Scientist: An arginine on one of the target's loops meets much of our nanobody's CDR3. The target is a DUF433 domain-containing protein from Bacteroidota, possibly just one domain of it.

Target sequence: MQTLASYITVNPNIQFGKPVFKGTRVPVESLFWHLEKGISLNSFLEDFPSVAKNQAEAVIEWSAKHFAIPAIIEDETTIG

Starting nanobody: QVQLVESGGGLVQPGGSLRLSCAASGFTIKDFMMGWYRQAPGKQRELVARFISERVSVYADSVKGRFTISGDNAKNTVYLQMNSLKPEDTAVYYCNAENVRAPADDDNAVYWGQGTQVTVSS

The predicted pose of the binder on its target:
Amino acid sequence: MQTLASYITVNPNIQFGKPVFKGTRVPVESLFWHLEKGISLNSFLEDFPSVAKNQAEAVIEWSAKHFAIPAIIEDETTIG
Amino acid sequence: QVQLVESGGGLVQPGGSLRLSCAASGFTIKDFMMGWYRQAPGKQRELVARFISERVSVYADSVKGRFTISGDNAKNTVYLQMNSLKPEDTAVYYCNAENVRAPADDDNAVYWGQGTQVTVSS
Repeated sequence: MQTLASYITVNPNIQFGKPVFKGTRVPVESLFWHLEKGISLNSFLEDFPSVAKNQAEAVIEWSAKHFAIPAIIEDETTIG
Repeated sequence: QVQLVESGGGLVQPGGSLRLSCAASGFTIKDFMMGWYRQAPGKQRELVARFISERVSVYADSVKGRFTISGDNAKNTVYLQMNSLKPEDTAVYYCNAENVRAPADDDNAVYWGQGTQVTVSS
């Protein structure tokens, strides 16, 4: 079973310790900012050829699974 | 030899504007993640604005709508246009370049300028 740690790393000397795709200097957040702008996954991978497609897909899949749990909604709704 | 040189800092009244410049030599800015960070006395250095690609820029929430990062590939220079300046924008502003195409273990992937002081005071 692959975990998120198989696809990302945190190193204080890379990107100020922000999560990066494993083996690269590319911040994981960069993927999401590109997607927010309507830039396709394939176009993102062309901009950052050091990132493998399976790394980016794994991060997206992990994110989708994370929204499948009820606790994320409770956190959002109990701020008050 | 890689060098980043900031300029354009100074003293300005609240509501005023400044344009910071970061002239790069020794590399091509389009190949790097270029950005602006700032550090106020007693605080940690924080992101202000950053190109994460030619098509995507990220801004700190505190500066959105007031600051604009831009680049001029022909001059190999990155700018920060700062409008509607507030006293809380007072800081040393640093230009940063990170070569995201370099190997993760490359010690020469990150460069900083020396900083330029911006002071917003009446």

How does the pair fit together?

Colleague: That arginine is Arg25, numbering sequentially along each chain rather than by an antibody scheme. CDR2 lies against the target's helices, around Trp33 and His34. All structures and binding changes here are computed, not measured. Each candidate is compared with the template, the best design so far.

Scientist: What is your best estimate for N108D: does it strengthen, weaken or preserve binding?

Colleague: Preserves it, by this estimate. Neither asparagine nor aspartate makes steady target contact at this CDR3 position, so the new charge has no obvious partner. The template stays.

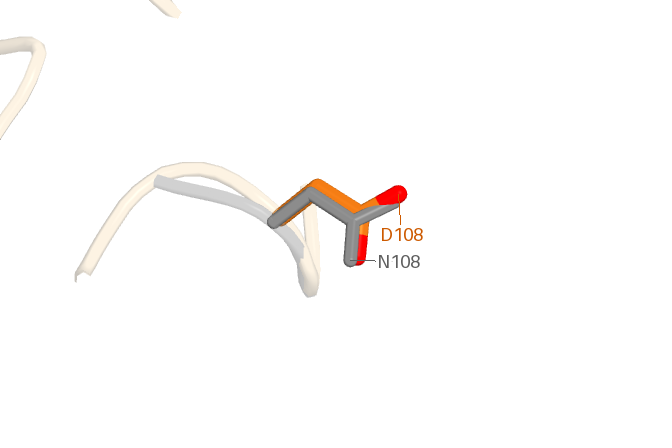
N108D, with no target residue near enough to draw; close-ups show old side chains in gray, new ones in orange and target residues in blue. Throughout, dashed lines are the polar contacts of just the one model drawn; the text counts only contacts that most of the models share.

Scientist: Is the E98D candidate going to bind worse?

Colleague: No, better, the prediction says. In CDR3, Glu98 packs against the target's Gln15 and forms a salt bridge with Arg25. Asp98 keeps the bridge and hydrogen-bonds to Gln15, so the shorter acid may suit both partners. Although the binder's Pro103 and Asp106 lose backbone hydrogen bonds to Arg25, this becomes the template.

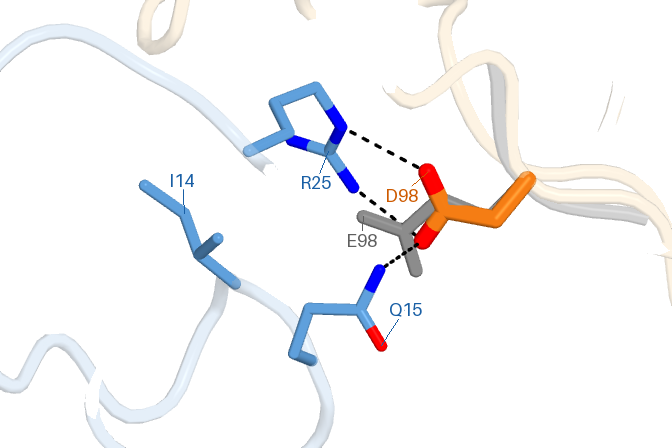
E98D with the target's Ile14, Gln15 and Arg25.

Scientist: Characterise the effect of N99R/R101Q, both in CDR3.

Colleague: Favourable: predicted binding improves. Position 99 only grazes the target's Arg25, before and after. Gln101 trades the arginine's hydrogen bond to the target's Asp47 backbone for packing on Phe48 and Pro49 and a hydrogen bond to Ser50, while the binder's Met33 slips off Pro27. Glutamine may fit that loop better, but neither mutation is tested alone. Both join the template.

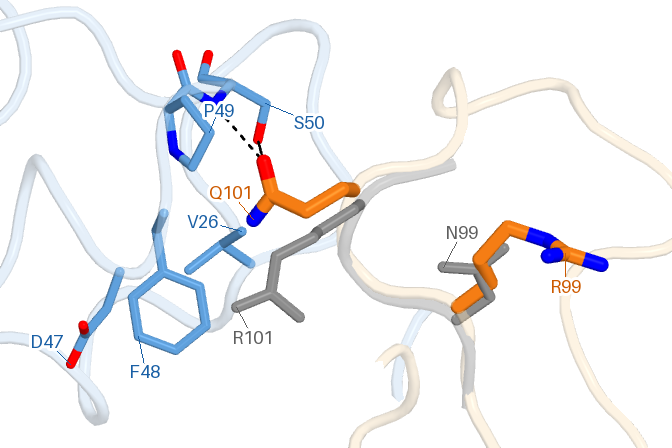
N99R/R101Q with the target's Asp47, Phe48, Pro49 and Ser50.

Scientist: Does V56I strengthen, weaken or preserve binding?

Colleague: Weakens it, by this estimate. Val56 in CDR2 rests on the target's Trp33, His34 and Lys37. Isoleucine also reaches Ile39, but the binder's Ile52 loses its packing on His34, and Ser53 loses its His34 hydrogen bond and Phe48 contact. The extra bulk may displace its neighbours. Valine stays.

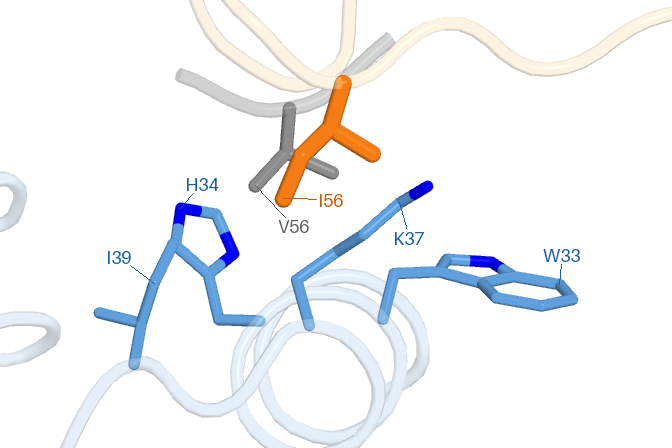
V56I with the target's Trp33, His34, Lys37 and Ile39.

Scientist: Will A109G bind worse?

Colleague: Yes, worse in the model. Ala109 in CDR3 packs against the target's Arg25, while glycine makes no steady contact. The binder's Gln101 gains a hydrogen bond to the Asp47 backbone, but losing the methyl group, and perhaps loosening the loop, seems to cost more. Alanine stays.

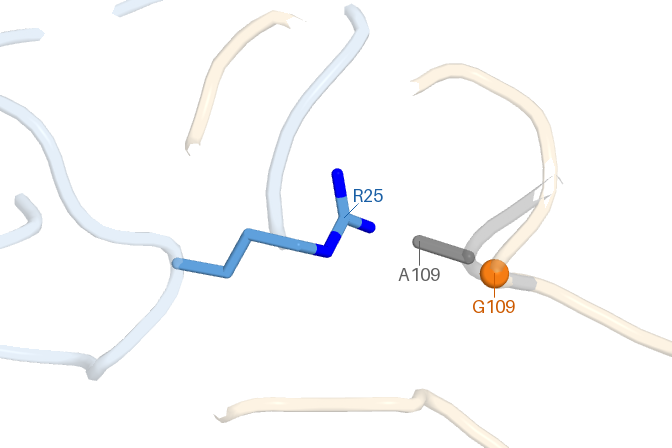
A109G with the target's Arg25.

Scientist: How would you characterise I52H?

Colleague: Favourable: computed binding improves. In the template, CDR2's Ile52 packs on the target's Ser30 and His34. Histidine lies against Glu29, Ser30 and Trp33 and hydrogen-bonds to Ser30. A polar ring plausibly suits this partly polar, partly aromatic helix face. The binder's Met33 also regains Pro27, though Ser53 leaves Phe48. This is the new template.

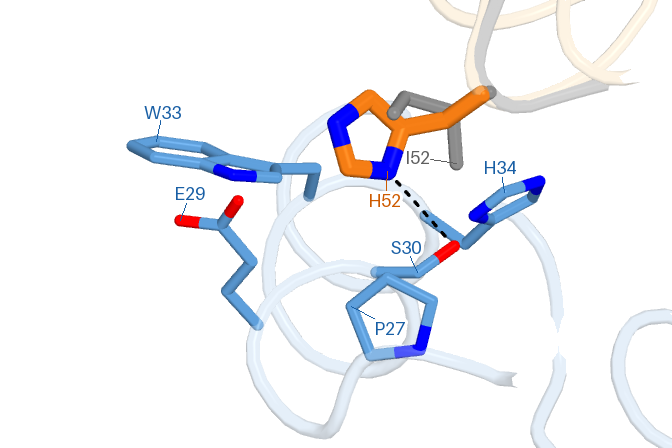
I52H with the target's Glu29, Ser30, Trp33 and His34.

Scientist: What is your estimate for P103M?

Colleague: Binding is preserved, by this estimate. Proline and methionine alike only brush the target's Arg25 from CDR3. The binder's Ala104 picks up a backbone hydrogen bond to Arg25, without apparent benefit. The template is unchanged.

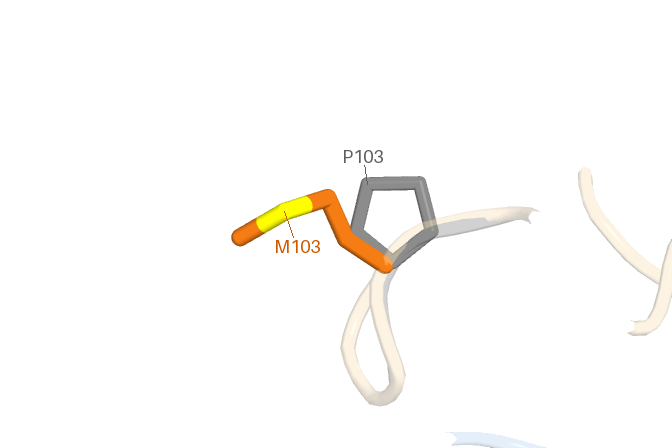
P103M, with no target residue near enough to draw.

Scientist: Is R50K going to bind worse?

Colleague: No, about equally, as modelled. The binder's Arg50 in CDR2 hydrogen-bonds to the target's Gln15, and lysine does too. Either long, basic donor seems adequate. We keep arginine.

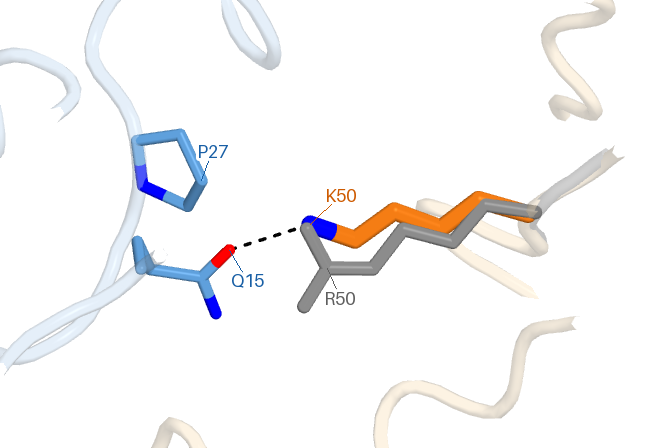
R50K with the target's Gln15 and Pro27.

Scientist: Describe the effect of V56N.

Colleague: Unfavourable: predicted binding suffers. Asparagine keeps valine's contacts with the target's Trp33, His34 and Lys37 and adds a hydrogen bond to the Trp33 backbone. The binder's Gln101 gains one to the target's Ser50 backbone, but Arg55 loses its bond to Ser43. As with isoleucine, a CDR2 neighbour is disturbed, suggesting that valine's compact, nonpolar shape fits best. It stays.

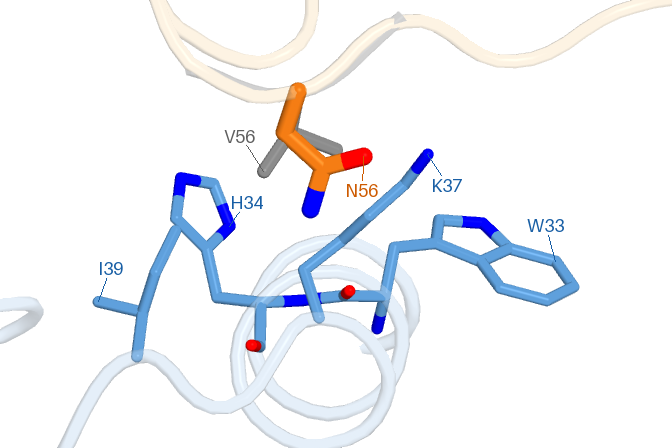
V56N with the target's Trp33, His34, Lys37 and Ile39.

Scientist: Does H52D/V58Y, in CDR2, strengthen, weaken or preserve binding?

Colleague: Weakens it, by this estimate. Asp52 keeps the hydrogen bond to the target's Ser30 but loses Glu29 and Trp33, and Glu29 may repel it. Tyr58 packs on Trp33 as valine does. The binder's Arg50 lets go of Gln15, while its Arg45 reaches Phe16 and Gln101 bonds to the target's Ser50 backbone. Either mutation could be responsible, and neither is kept.

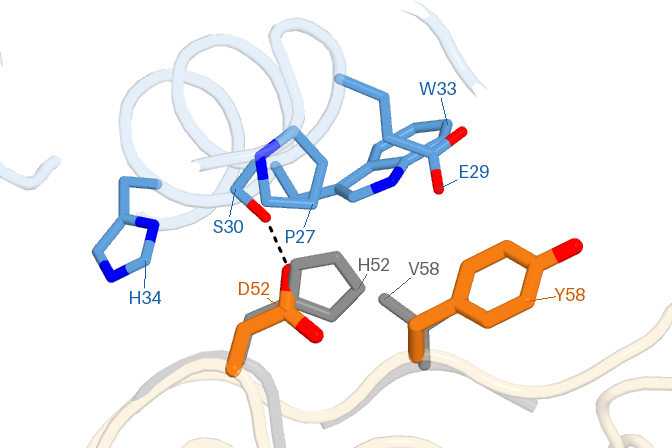
H52D/V58Y with the target's Glu29, Ser30, Trp33 and His34.

Scientist: Will M33F bind worse?

Colleague: Yes, it is predicted to. In CDR1, both side chains pack on the target's Pro27 and Phe48. With phenylalanine, the binder's His52 loses the target's Trp33, though Gln101 again bonds to the Ser50 backbone. A rigid ring may fit less easily than flexible methionine, which stays.

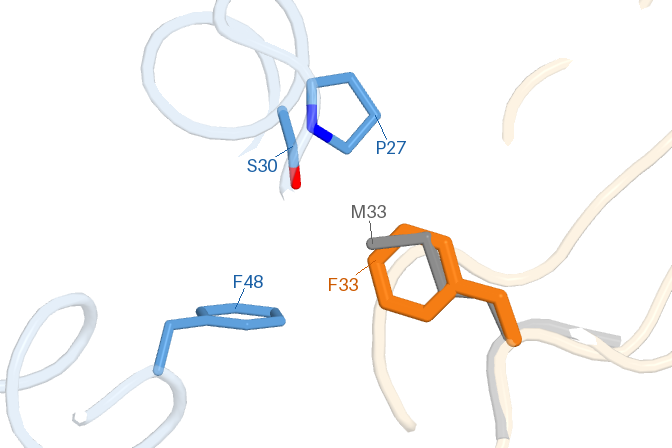
M33F with the target's Pro27, Ser30 and Phe48.

Scientist: Characterise V100A/A104Y, in CDR3.

Colleague: Neutral: modelled binding is essentially unaltered. Val100 packs on the target's Arg25 and Phe48, which alanine merely skims. Tyr104 keeps alanine's contacts with Gly23 and Thr24 and adds Ile14, and the binder's Ser53 regains Phe48. A loss and a gain may cancel, or both may matter little. The template stays.

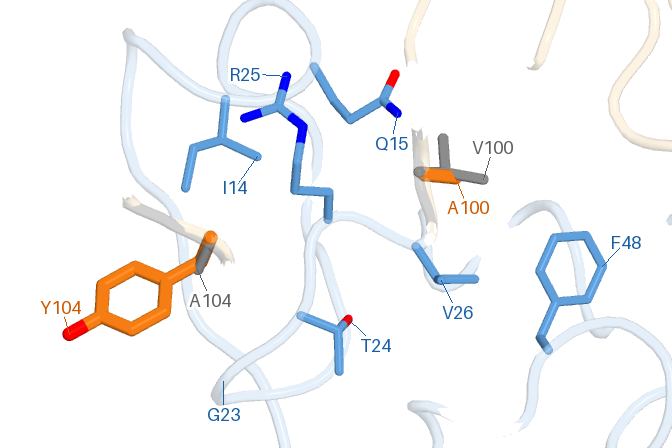
V100A/A104Y with the target's Ile14, Gly23, Thr24, Arg25 and Phe48.

Scientist: And your best estimate for V58R/D98K?

Colleague: It weakens binding greatly, by this estimate. The model cannot place this candidate reliably, so its contacts are unknown. In the template, Val58 packs on the target's Trp33, and Asp98 holds Gln15 and Arg25. Lysine would replace a salt bridge with like charges, a plausible cause, though Arg58 may contribute. Neither is kept.

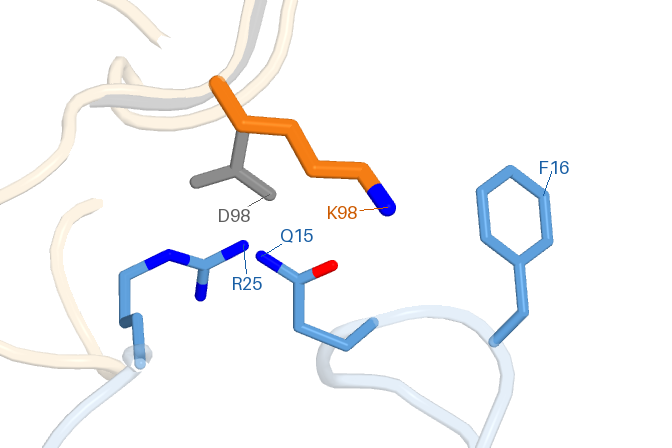
D98K laid onto the template's pose, with the target's Gln15, Phe16 and Arg25.

Scientist: Is R55F/D98E going to bind worse?

Colleague: Yes, far worse in the prediction, again with no trustworthy placement. The template's Arg55 in CDR2 packs on the target's Ile39, hydrogen-bonds to Ser43 and forms a salt bridge with Asp47. Phenylalanine can make neither polar link. Glu98 bridges to Arg25 in the starting design, so I suspect R55F more, although undoing E98D probably costs something too. The template stands.

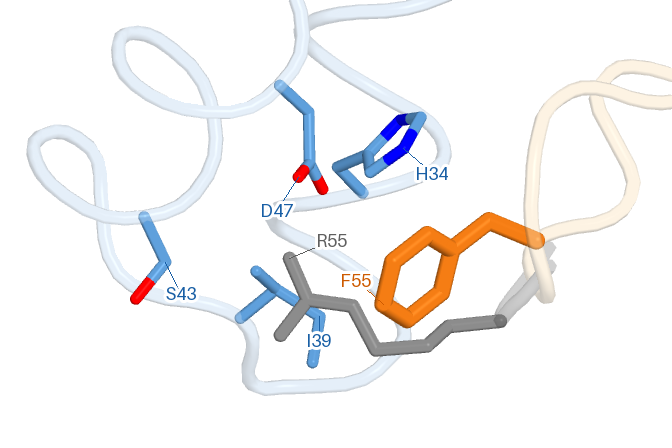
R55F with the target's His34, Ile39, Ser43 and Asp47.

Scientist: What is the effect of H52M/Q101D?

Colleague: Unfavourable: computed binding suffers. Met52 covers the same target residues as histidine but lacks the Ser30 hydrogen bond. Asp101 loses glutamine's packing on Phe48 and Pro49 and scarcely reaches the target's Ser50. The binder's Met33 also leaves Phe48. Both mutations shed contacts, so I cannot apportion the loss. Neither is kept.

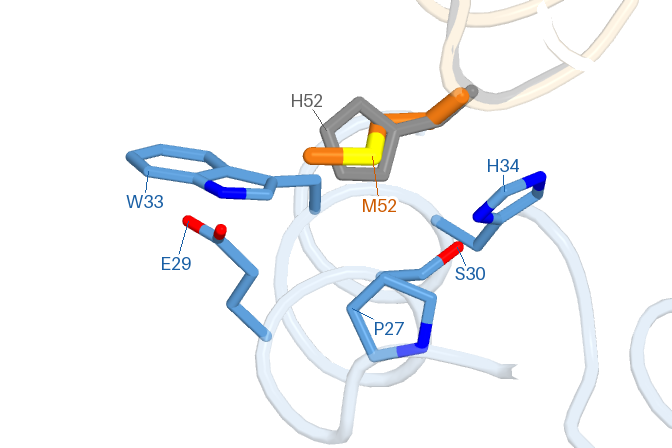
H52M with the target's Glu29, Ser30, Trp33 and His34.

Scientist: Does D107S strengthen, weaken or preserve binding?

Colleague: Preserves it, by this estimate. Neither side chain at this CDR3 position engages the target steadily. The binder's Gln101 bonds to the target's Ser50 backbone, as it also does in several poorer candidates, so that bond seems a weak guide. The template stays.

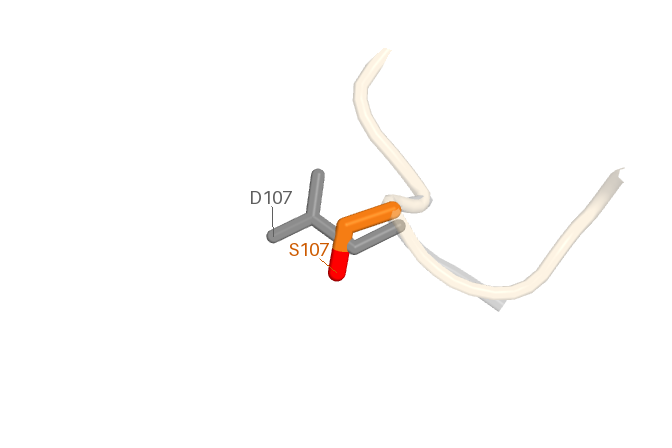
D107S, with no target residue near enough to draw.

Scientist: Which design comes out best overall?

Colleague: The one carrying I52H/E98D/N99R/R101Q. It is predicted to bind far better than the start, and the model is confident about its interface.

Final sequence: QVQLVESGGGLVQPGGSLRLSCAASGFTIKDFMMGWYRQAPGKQRELVARFHSERVSVYADSVKGRFTISGDNAKNTVYLQMNSLKPEDTAVYYCNADRVQAPADDDNAVYWGQGTQVTVSS

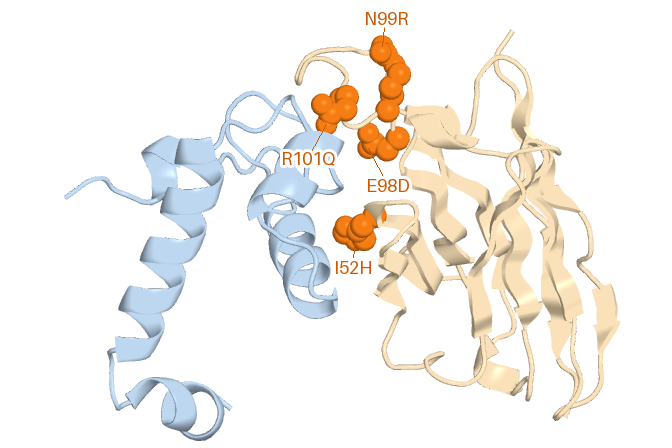
The final complex, with the target in pale blue, the binder in pale orange and side chains that differ from the start as orange spheres.

Scientist: So what does this target want from a binder?

Colleague: In CDR3, the predictions favour a short acid at 98 for the target's Arg25 and Gln15, and alanine over glycine at 109 against Arg25. They also favour glutamine at 101 along the target's Phe48, Pro49 and Ser50, though its evidence comes only from paired mutations.

In CDR2, they favour histidine at 52, which both packs and hydrogen-bonds to the target's Ser30, compact valine at 56 against Trp33 and His34, and probably arginine at 55 for Ser43 and Asp47. Arginine or lysine at 50 serves Gln15. In CDR1, flexible methionine at 33 suits the target's Pro27 and Phe48. The binder's framework Tyr37 and Trp112 cover Phe16, but are never varied.

Binder positions 103, 107 and 108 tolerate the changes tried. The predictions argue against extra bulk at 33 or 56, a polar amide at 56, and combinations that remove the salt bridge to the target's Arg25 or Asp47. An added contact is no assurance of improvement, especially when a neighbouring residue loses its own.